A nanobody against plant thioredoxin, mutant by mutant

Let's begin with the surface our binder covers. The target is a thioredoxin from a flowering plant, and the site takes in two helical stretches, with neighbouring strands and loops. It offers a mixture of charged, polar and hydrophobic side chains.

Here is the target: MAEEGQVITCRTEAAWNEQIQKGNDSNKLIVVDFTASWCGPCRMIAPFLAELAKKLPTVTFLKVDVDELKTVAADWAVEAMPTFMFLKGGKIVDKIVGAKKEELQQTIAKHMNSASA

And here is the starting nanobody: EVQLVESGGGVVQPGGSLRLSCAASGFTFFIMVIYWYRQAAGIERELIARINPVDITDYVDSVKGRFTISRDNSENTMYLQMNSLRAEDTGLYYCAKKGEGYSWRRRDFIWGQGTLVTVSS

A model of the two together, with the target as the first chain:
């Protein structure tokens, strides 16, 4: 199964580290969805995120369940779900808290076309 | 290979300032919590400061307001600015990170070699 065009679920810290390094080494925009299975707004936005991943194969979309990867969620100070972190060029370039579809699209467009370090 | 290398230690008068650096390589720096520890003679290493991927910082009370931790992700380097130094700040200063995520014990952390700070009149 091809992983491009899909939201990649990171179930271990090793998988998380690997996906971040792979996306960052390829100079891709990385969108991280910090989510939880009990989170209603997370479930509502998930199909939208999946569609964005299909349309934007040059963007790496990652999903982290805060209950499965508690240490990653704690390290990133995630306190509300969903939280979207936008990574490019070895840094965090933006953040969205909440299931805000229009803001998510605009933020992806803002960062996917910029030159990165 | 994973490396952390401290620098910037030296001899300084009380009330003086030093800036320590922690150069990182062999891992994805910007997604890790990085720690500063110090070790005075005859004492176990103590955590003094940490910074997380979103630049939230924590300090022990004894250095709060005097020390500032920061990071430059483009240089893979963390810093510790130490102001208003006191004799009790003398010791070896280490930067550290969690090992490959399989243990939270300090003995399983990745440590630098340390840089010596001496505060004496």
């Amino acid at each position: 199964m091809a992983e491009e065009g899909q939201v990649i679920t990171c179930r271990t810290e090793a998988a998380w580290n690997e996906q971040i390094q792979k996306g960052n080494d390829s100079n891709k925009l990385i969108v991280v969805d910090f989510t939880a299975s009990w989170c209603g707004p997370c479930r509502m936005i998930a199909p939208f995120l999946a569609e964005l991943a299909k349309k934007l194969p040059t963007v790496t979309f990652l999903k982290v369940d805060v209950d499965e990867l508690k240490t990653v969620a704690a390290d990133w100070a995630v306190e509300a779900m969903p939280t979207f972190m936008f990574l490019k060029g070895g840094k965090i370039v933006d953040k969205i808290v909440g299931a805000k579809k229009e803001e998510l699209q605009q933020t992806i467009a803002k960062h996917m076309n910029s030159a990165s370090a | 290979e994973v490396q952390l290398v401290e620098s910037g230690g030296g001899v300084v008068q009380p009330g003086g300032s030093l800036r320590l650096s922690c150069a990182a390589s062999g891992f994805t720096f910007f997604i890790m919590v990085i720690y500063w520890y110090r070790q005075a003679a005859g004492i176990e290493r103590e955590l003094i400061a940490r910074i997380n991927p979103v630049d939230i910082t924590d300090y022990v009370d004894s250095v709060k307001g005097r020390f500032t931790i920061s990071r430059d992700n483009s240089e893979n380097t963390m810093y510790l600015q130490m102001n208003s130094l006191r004799a009790e700040d003398t010791g070896l200063y280490y930067c550290a990170k969690k090992g490959e995520g399989y243990s939270w014990r300090r003995r399983d952390f990745i440590w630098g070699q340390g840089t010596l700070v001496t505060v004496s009149s």

Numbering runs sequentially along each chain, without any antibody scheme. The structures and effects on binding are all computed, presumably reasonable guesses rather than measurements. We compare each mutant with the best design so far, which I call the template. Our first template has no dependable placement on the target.

We start in the binder's first recognition loop, CDR1, with F to I at position 30. Predicted affinity stands below the template's. An aromatic ring gives way to a smaller, branched side chain, but neither design is placed reliably enough to compare contacts.

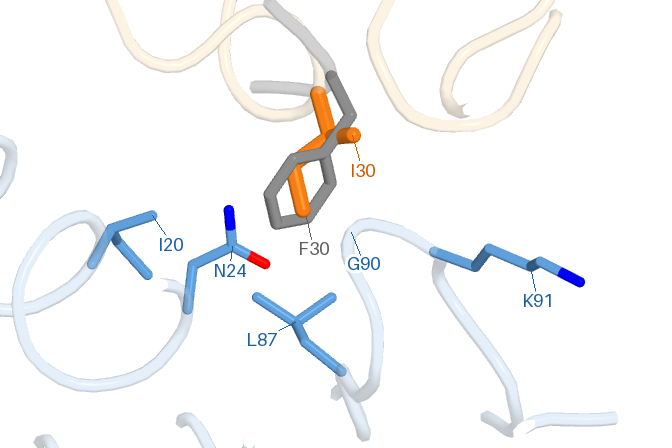
F to I at binder position 30, with the old side chain gray, the new one orange, and target I20, N24, L87, G90 and K91 blue. In every panel, a dashed line is a polar contact in that particular model; the text counts only contacts that most of the models share.

Next, CDR1 is altered by T to S at position 28 and F to V at position 30. The modelled grip loosens. Both side chains shrink, but with the placement still uncertain, we cannot divide the blame.

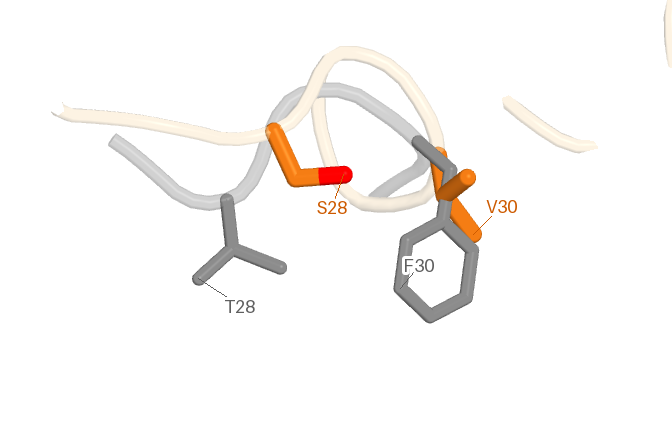
T to S at position 28 and F to V at position 30, with the old binder laid onto the new pose.

If CDR1 undergoes I to L at position 31, the complex is expected to form less readily. This merely moves a branch within the side chain, and there are no trustworthy contacts to explain the drop.

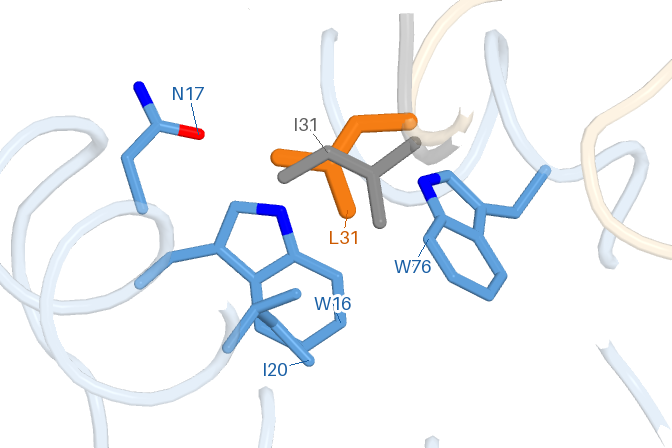
I to L at position 31, beside target W16, N17, I20 and W76.

After F to W at position 30, computed affinity falls below the template's. The ring system is larger, and the binder's placement remains unresolved.

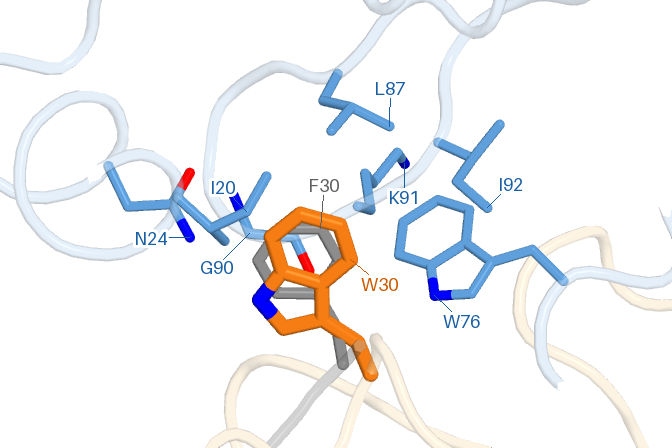
F to W at position 30, among target residues including I20, W76 and L87.

In the same loop we have V to M at position 33, which loosens the predicted grip. Methionine is longer and more flexible than valine, but the complex is too uncertain to supply a reason.

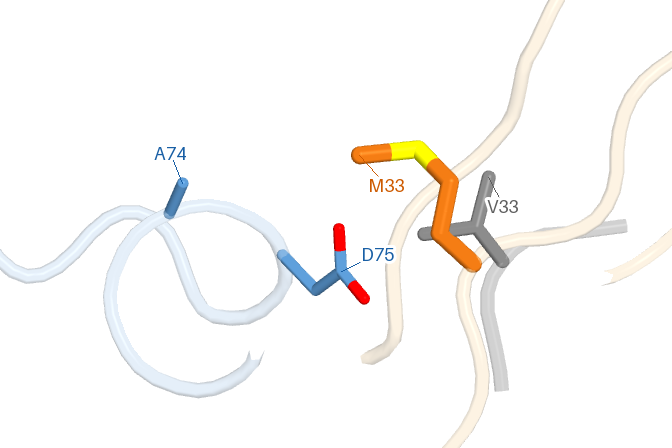
V to M at position 33, beside target A74 and D75.

With F to I at position 30 and, in CDR3, K to R at position 98, the complex is predicted to form less readily. No reliable placement emerges, just as with the isoleucine alone.

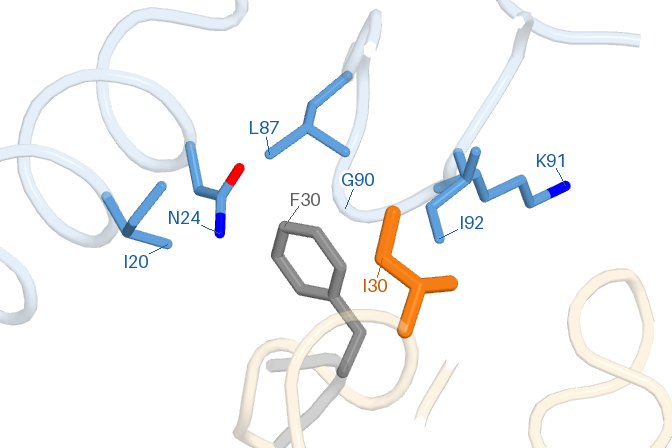
F to I at position 30, among target residues including I20, L87 and I92.

After P to V at position 53, in CDR2, modelled affinity stands below the template's. Proline restrains the backbone and may help shape this loop, though we have no firm contacts to support that idea.

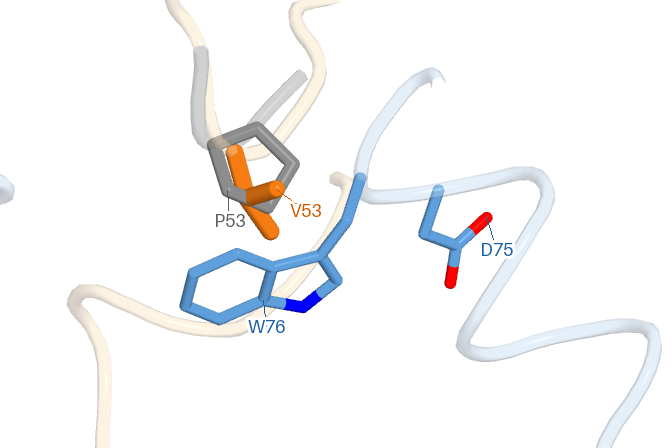
P to V at position 53, beside target D75 and W76.

Take K to R at position 98 by itself. The predicted grip tightens, and this mutant becomes our template. We can now read an interface: binder R98 forms salt bridges with target E13 and D75 and rests against target T71. Lysine is positive too, so arginine's broad guanidinium group probably matters, reaching an acid on each helix at once. In the earlier double mutant, the change at position 30 apparently outweighs this benefit.

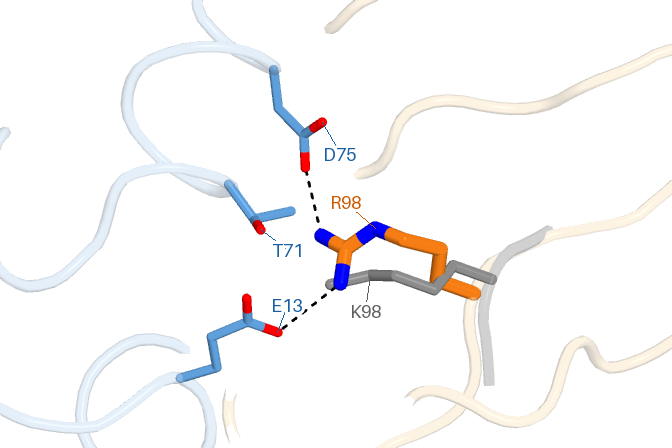
K to R at position 98, beside target E13, T71 and D75.

If CDR3 undergoes W to Y at position 104, the complex is expected to form more readily, so we carry this forward. The tryptophan has no lasting contact with the target. Tyrosine lies against target T71 and makes hydrogen bonds to that residue's backbone and to target D75. Binder G101 also gains a backbone hydrogen bond to T71. A slimmer ring tipped with a hydroxyl seems to suit this polar spot.

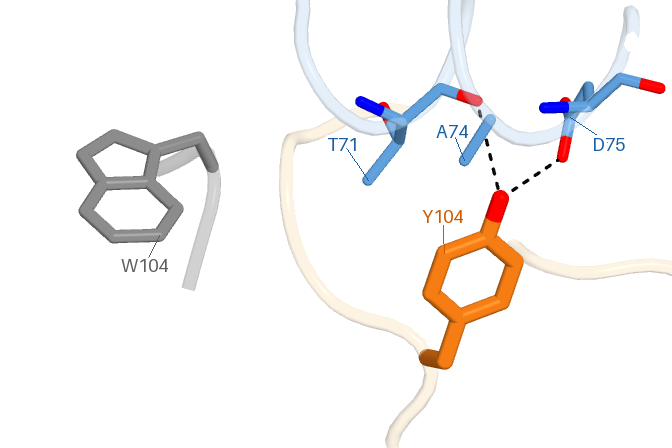
W to Y at position 104, beside target T71, A74 and D75, with the old binder laid onto the new pose.

After F to R at position 30 and R to H at position 98, computed affinity stands far below the template's, and the placement becomes unreliable again. In the template, F30 nestles among target I20, N24, L87, G90 and K91, while R98 bridges the acids. A charge in that largely nonpolar niche could hurt, as could a short, mostly neutral histidine between the acids. We cannot separate the two.

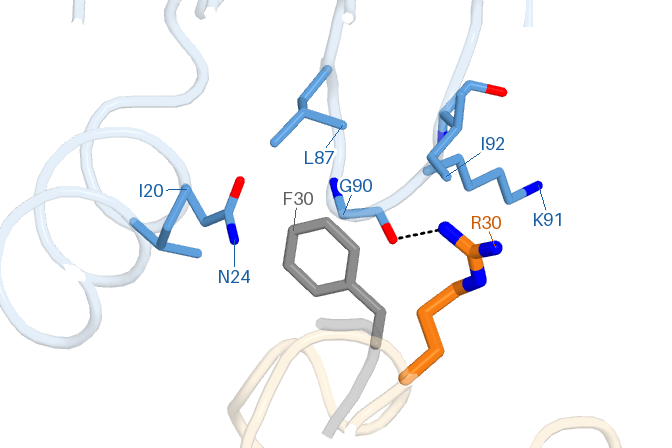
F to R at position 30, among target residues including I20, L87 and K91.

We return to I to L at position 31, now on the current template. The modelled grip loosens greatly. Both side chains touch target W16, N17, I20 and W76, but elsewhere binder F30 loses target K91, and binder G101 loses its backbone hydrogen bonds to target E13 and T71. Perhaps the different branching shifts how the whole binder sits.

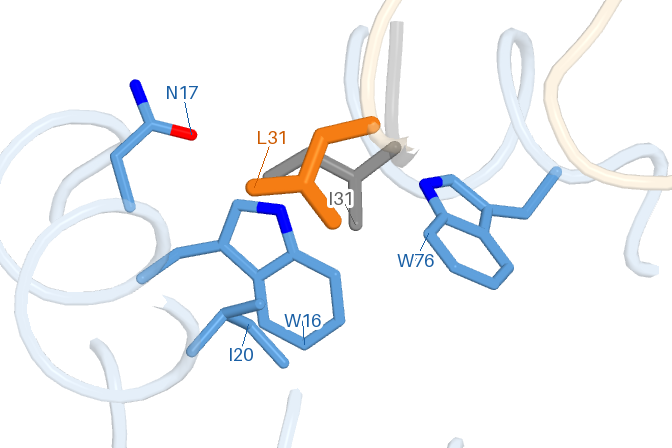
I to L at position 31, with target W16, N17, I20 and W76.

If this template undergoes F to I at position 30, the complex is predicted to form far less readily. Isoleucine keeps target I20 and G90 but gives up N24, L87 and K91. A new hydrogen bond from binder T28 to target Q21 does not make up the difference. The flat phenyl ring probably covers this patch better.

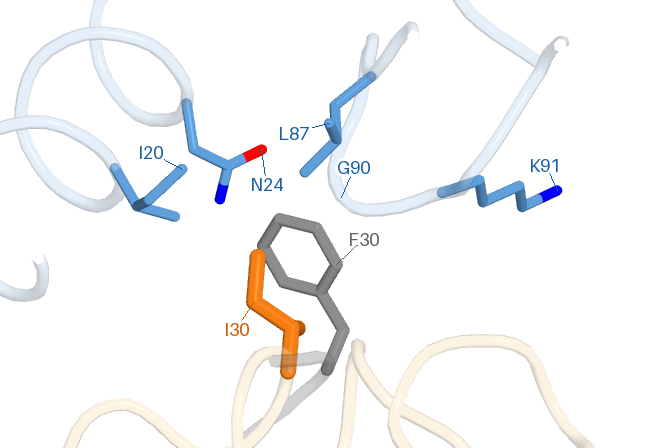
F to I at position 30, with target I20, N24, L87, G90 and K91.

After E to Y at position 100, in CDR3, expected affinity is far below the template's. The glutamate only grazes target E13, A14 and N17, and tyrosine finds no consistent partner. Hydrogen bonds also vanish between binder N52 and the backbone of target D75, and between the backbone of binder G101 and target E13. The bulky ring may therefore unsettle the loops around it.

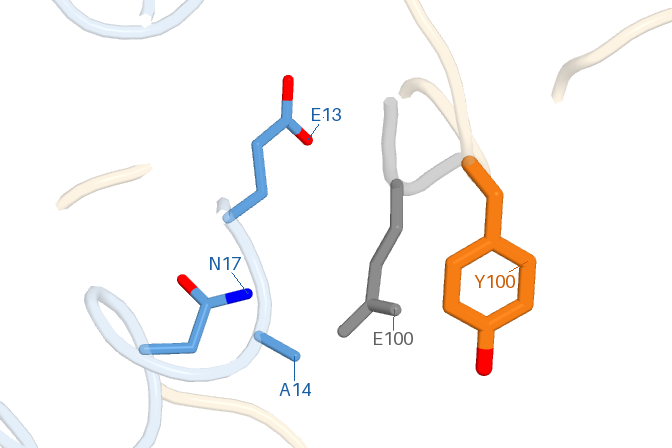
E to Y at position 100, near target E13, A14 and N17.

Next door, the binder is altered by G to R at position 99. Its computed grip tightens, and this becomes the template. Neither residue holds a contact with the target, so the effect looks indirect, perhaps through loop shape. Binder T28 gains a hydrogen bond to target Q21, and binder E100 gains one to the backbone of target A14, while binder G101 loses its bond to target T71.

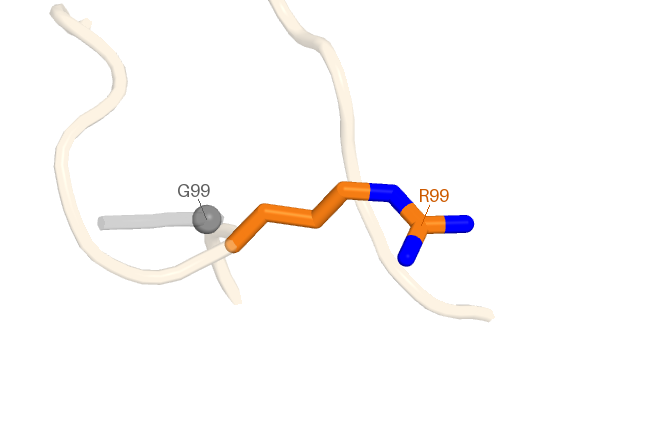
G to R at position 99, with no target residue close enough to be drawn.

With N to D at position 52, in CDR2, the complex is expected to form far less readily. The asparagine makes a hydrogen bond to the backbone of target D75, whereas the mutant cannot be placed with any certainty. Aspartate has nearly the same shape, but it lacks the amide donor and would bring negative charge near an acid. Either could account for the loss.

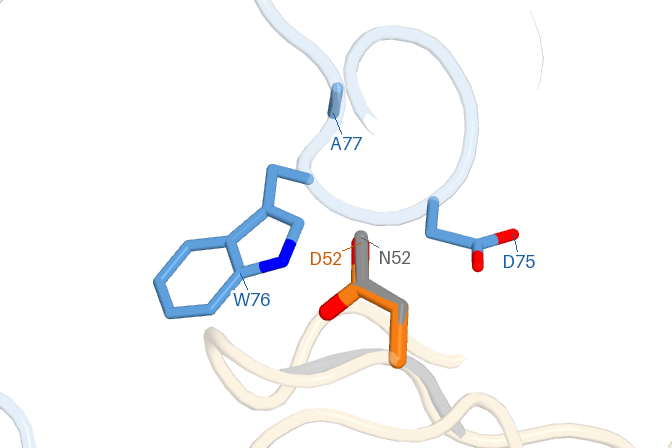
N to D at position 52, beside target D75, W76 and A77, with the mutant laid onto the template's pose.

After F to G at position 29, in CDR1, and E to S at position 100, predicted affinity lies far below the template's, with no dependable placement. In the template, binder F29 has no regular target contact, while E100 rests on target E13 and A14 and makes hydrogen bonds to N17 and the A14 backbone. Serine may be too short for that role, and glycine may slacken CDR1, but neither is tested alone.

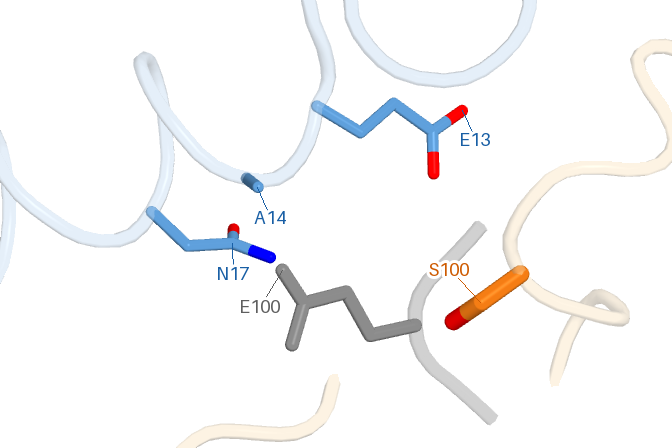
E to S at position 100, near target E13, A14 and N17.

Now the binder is altered by V to L at position 54, in CDR2, and Y to G at position 102, in CDR3. The modelled grip tightens greatly, and we keep both. Valine touches target W76 and M85, while the longer leucine lies against M85 and I92, a hydrophobic patch on the strands. The tyrosine only brushes target T71, and glycine brushes E13 and T71. Binder E100 loses its hydrogen bond to the backbone of target A14. Leucine may fit better, or glycine may let CDR3 settle, and we cannot credit either alone.

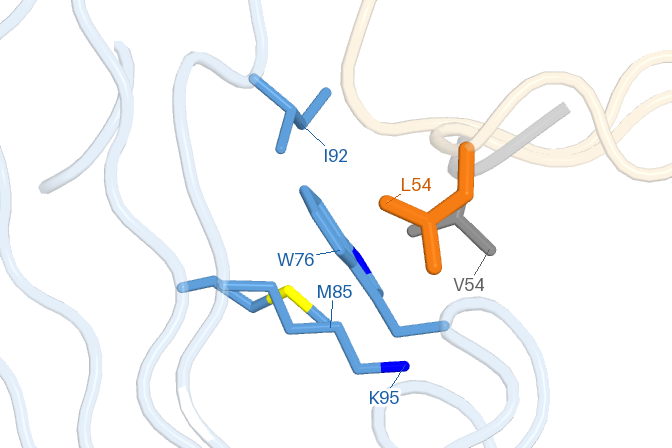
V to L at position 54, among target W76, M85, I92 and K95.

That mutant is our best overall, with a confidently modelled interface and predicted binding far better than at the start. It carries V to L at position 54, K to R at 98, G to R at 99, Y to G at 102 and W to Y at 104.

Here is its sequence: EVQLVESGGGVVQPGGSLRLSCAASGFTFFIMVIYWYRQAAGIERELIARINPLDITDYVDSVKGRFTISRDNSENTMYLQMNSLRAEDTGLYYCAKRREGGSYRRRDFIWGQGTLVTVSS

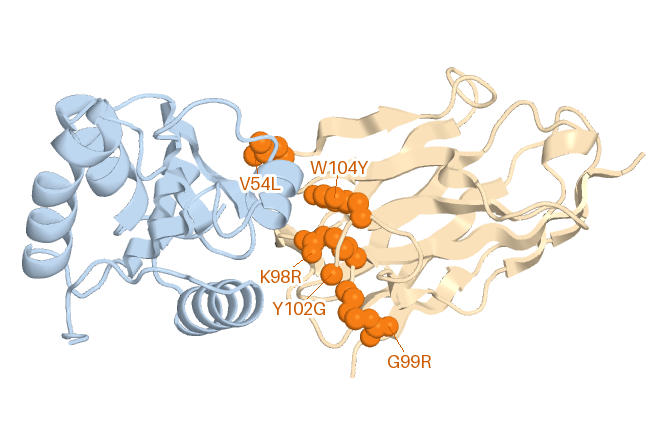
The whole final complex, with the target pale blue, the binder pale orange, and side chains that differ from the start as orange spheres.

So what does this target want? On the hydrophobic side, the predictions favor closely matched shapes: phenylalanine at binder position 30 against target I20 and L87, isoleucine at 31 and proline at 53 against target W76, and valine at 33 against target D75. Leucine at 54, on target M85 and I92, is favored in company with glycine at 102.

On the polar side, they favor hydrogen bond donors around target E13, T71 and D75: arginine at binder position 98, tyrosine at 104, asparagine at 52 and the backbone of G101. Glutamate at 100 reaches target N17, and arginine at 99 seems to help indirectly. What the predictions advise against is a smaller or larger side chain at 30, a bulky ring at 100, an acid at 52, and assuming that a swap as mild as I to L at position 31 is harmless.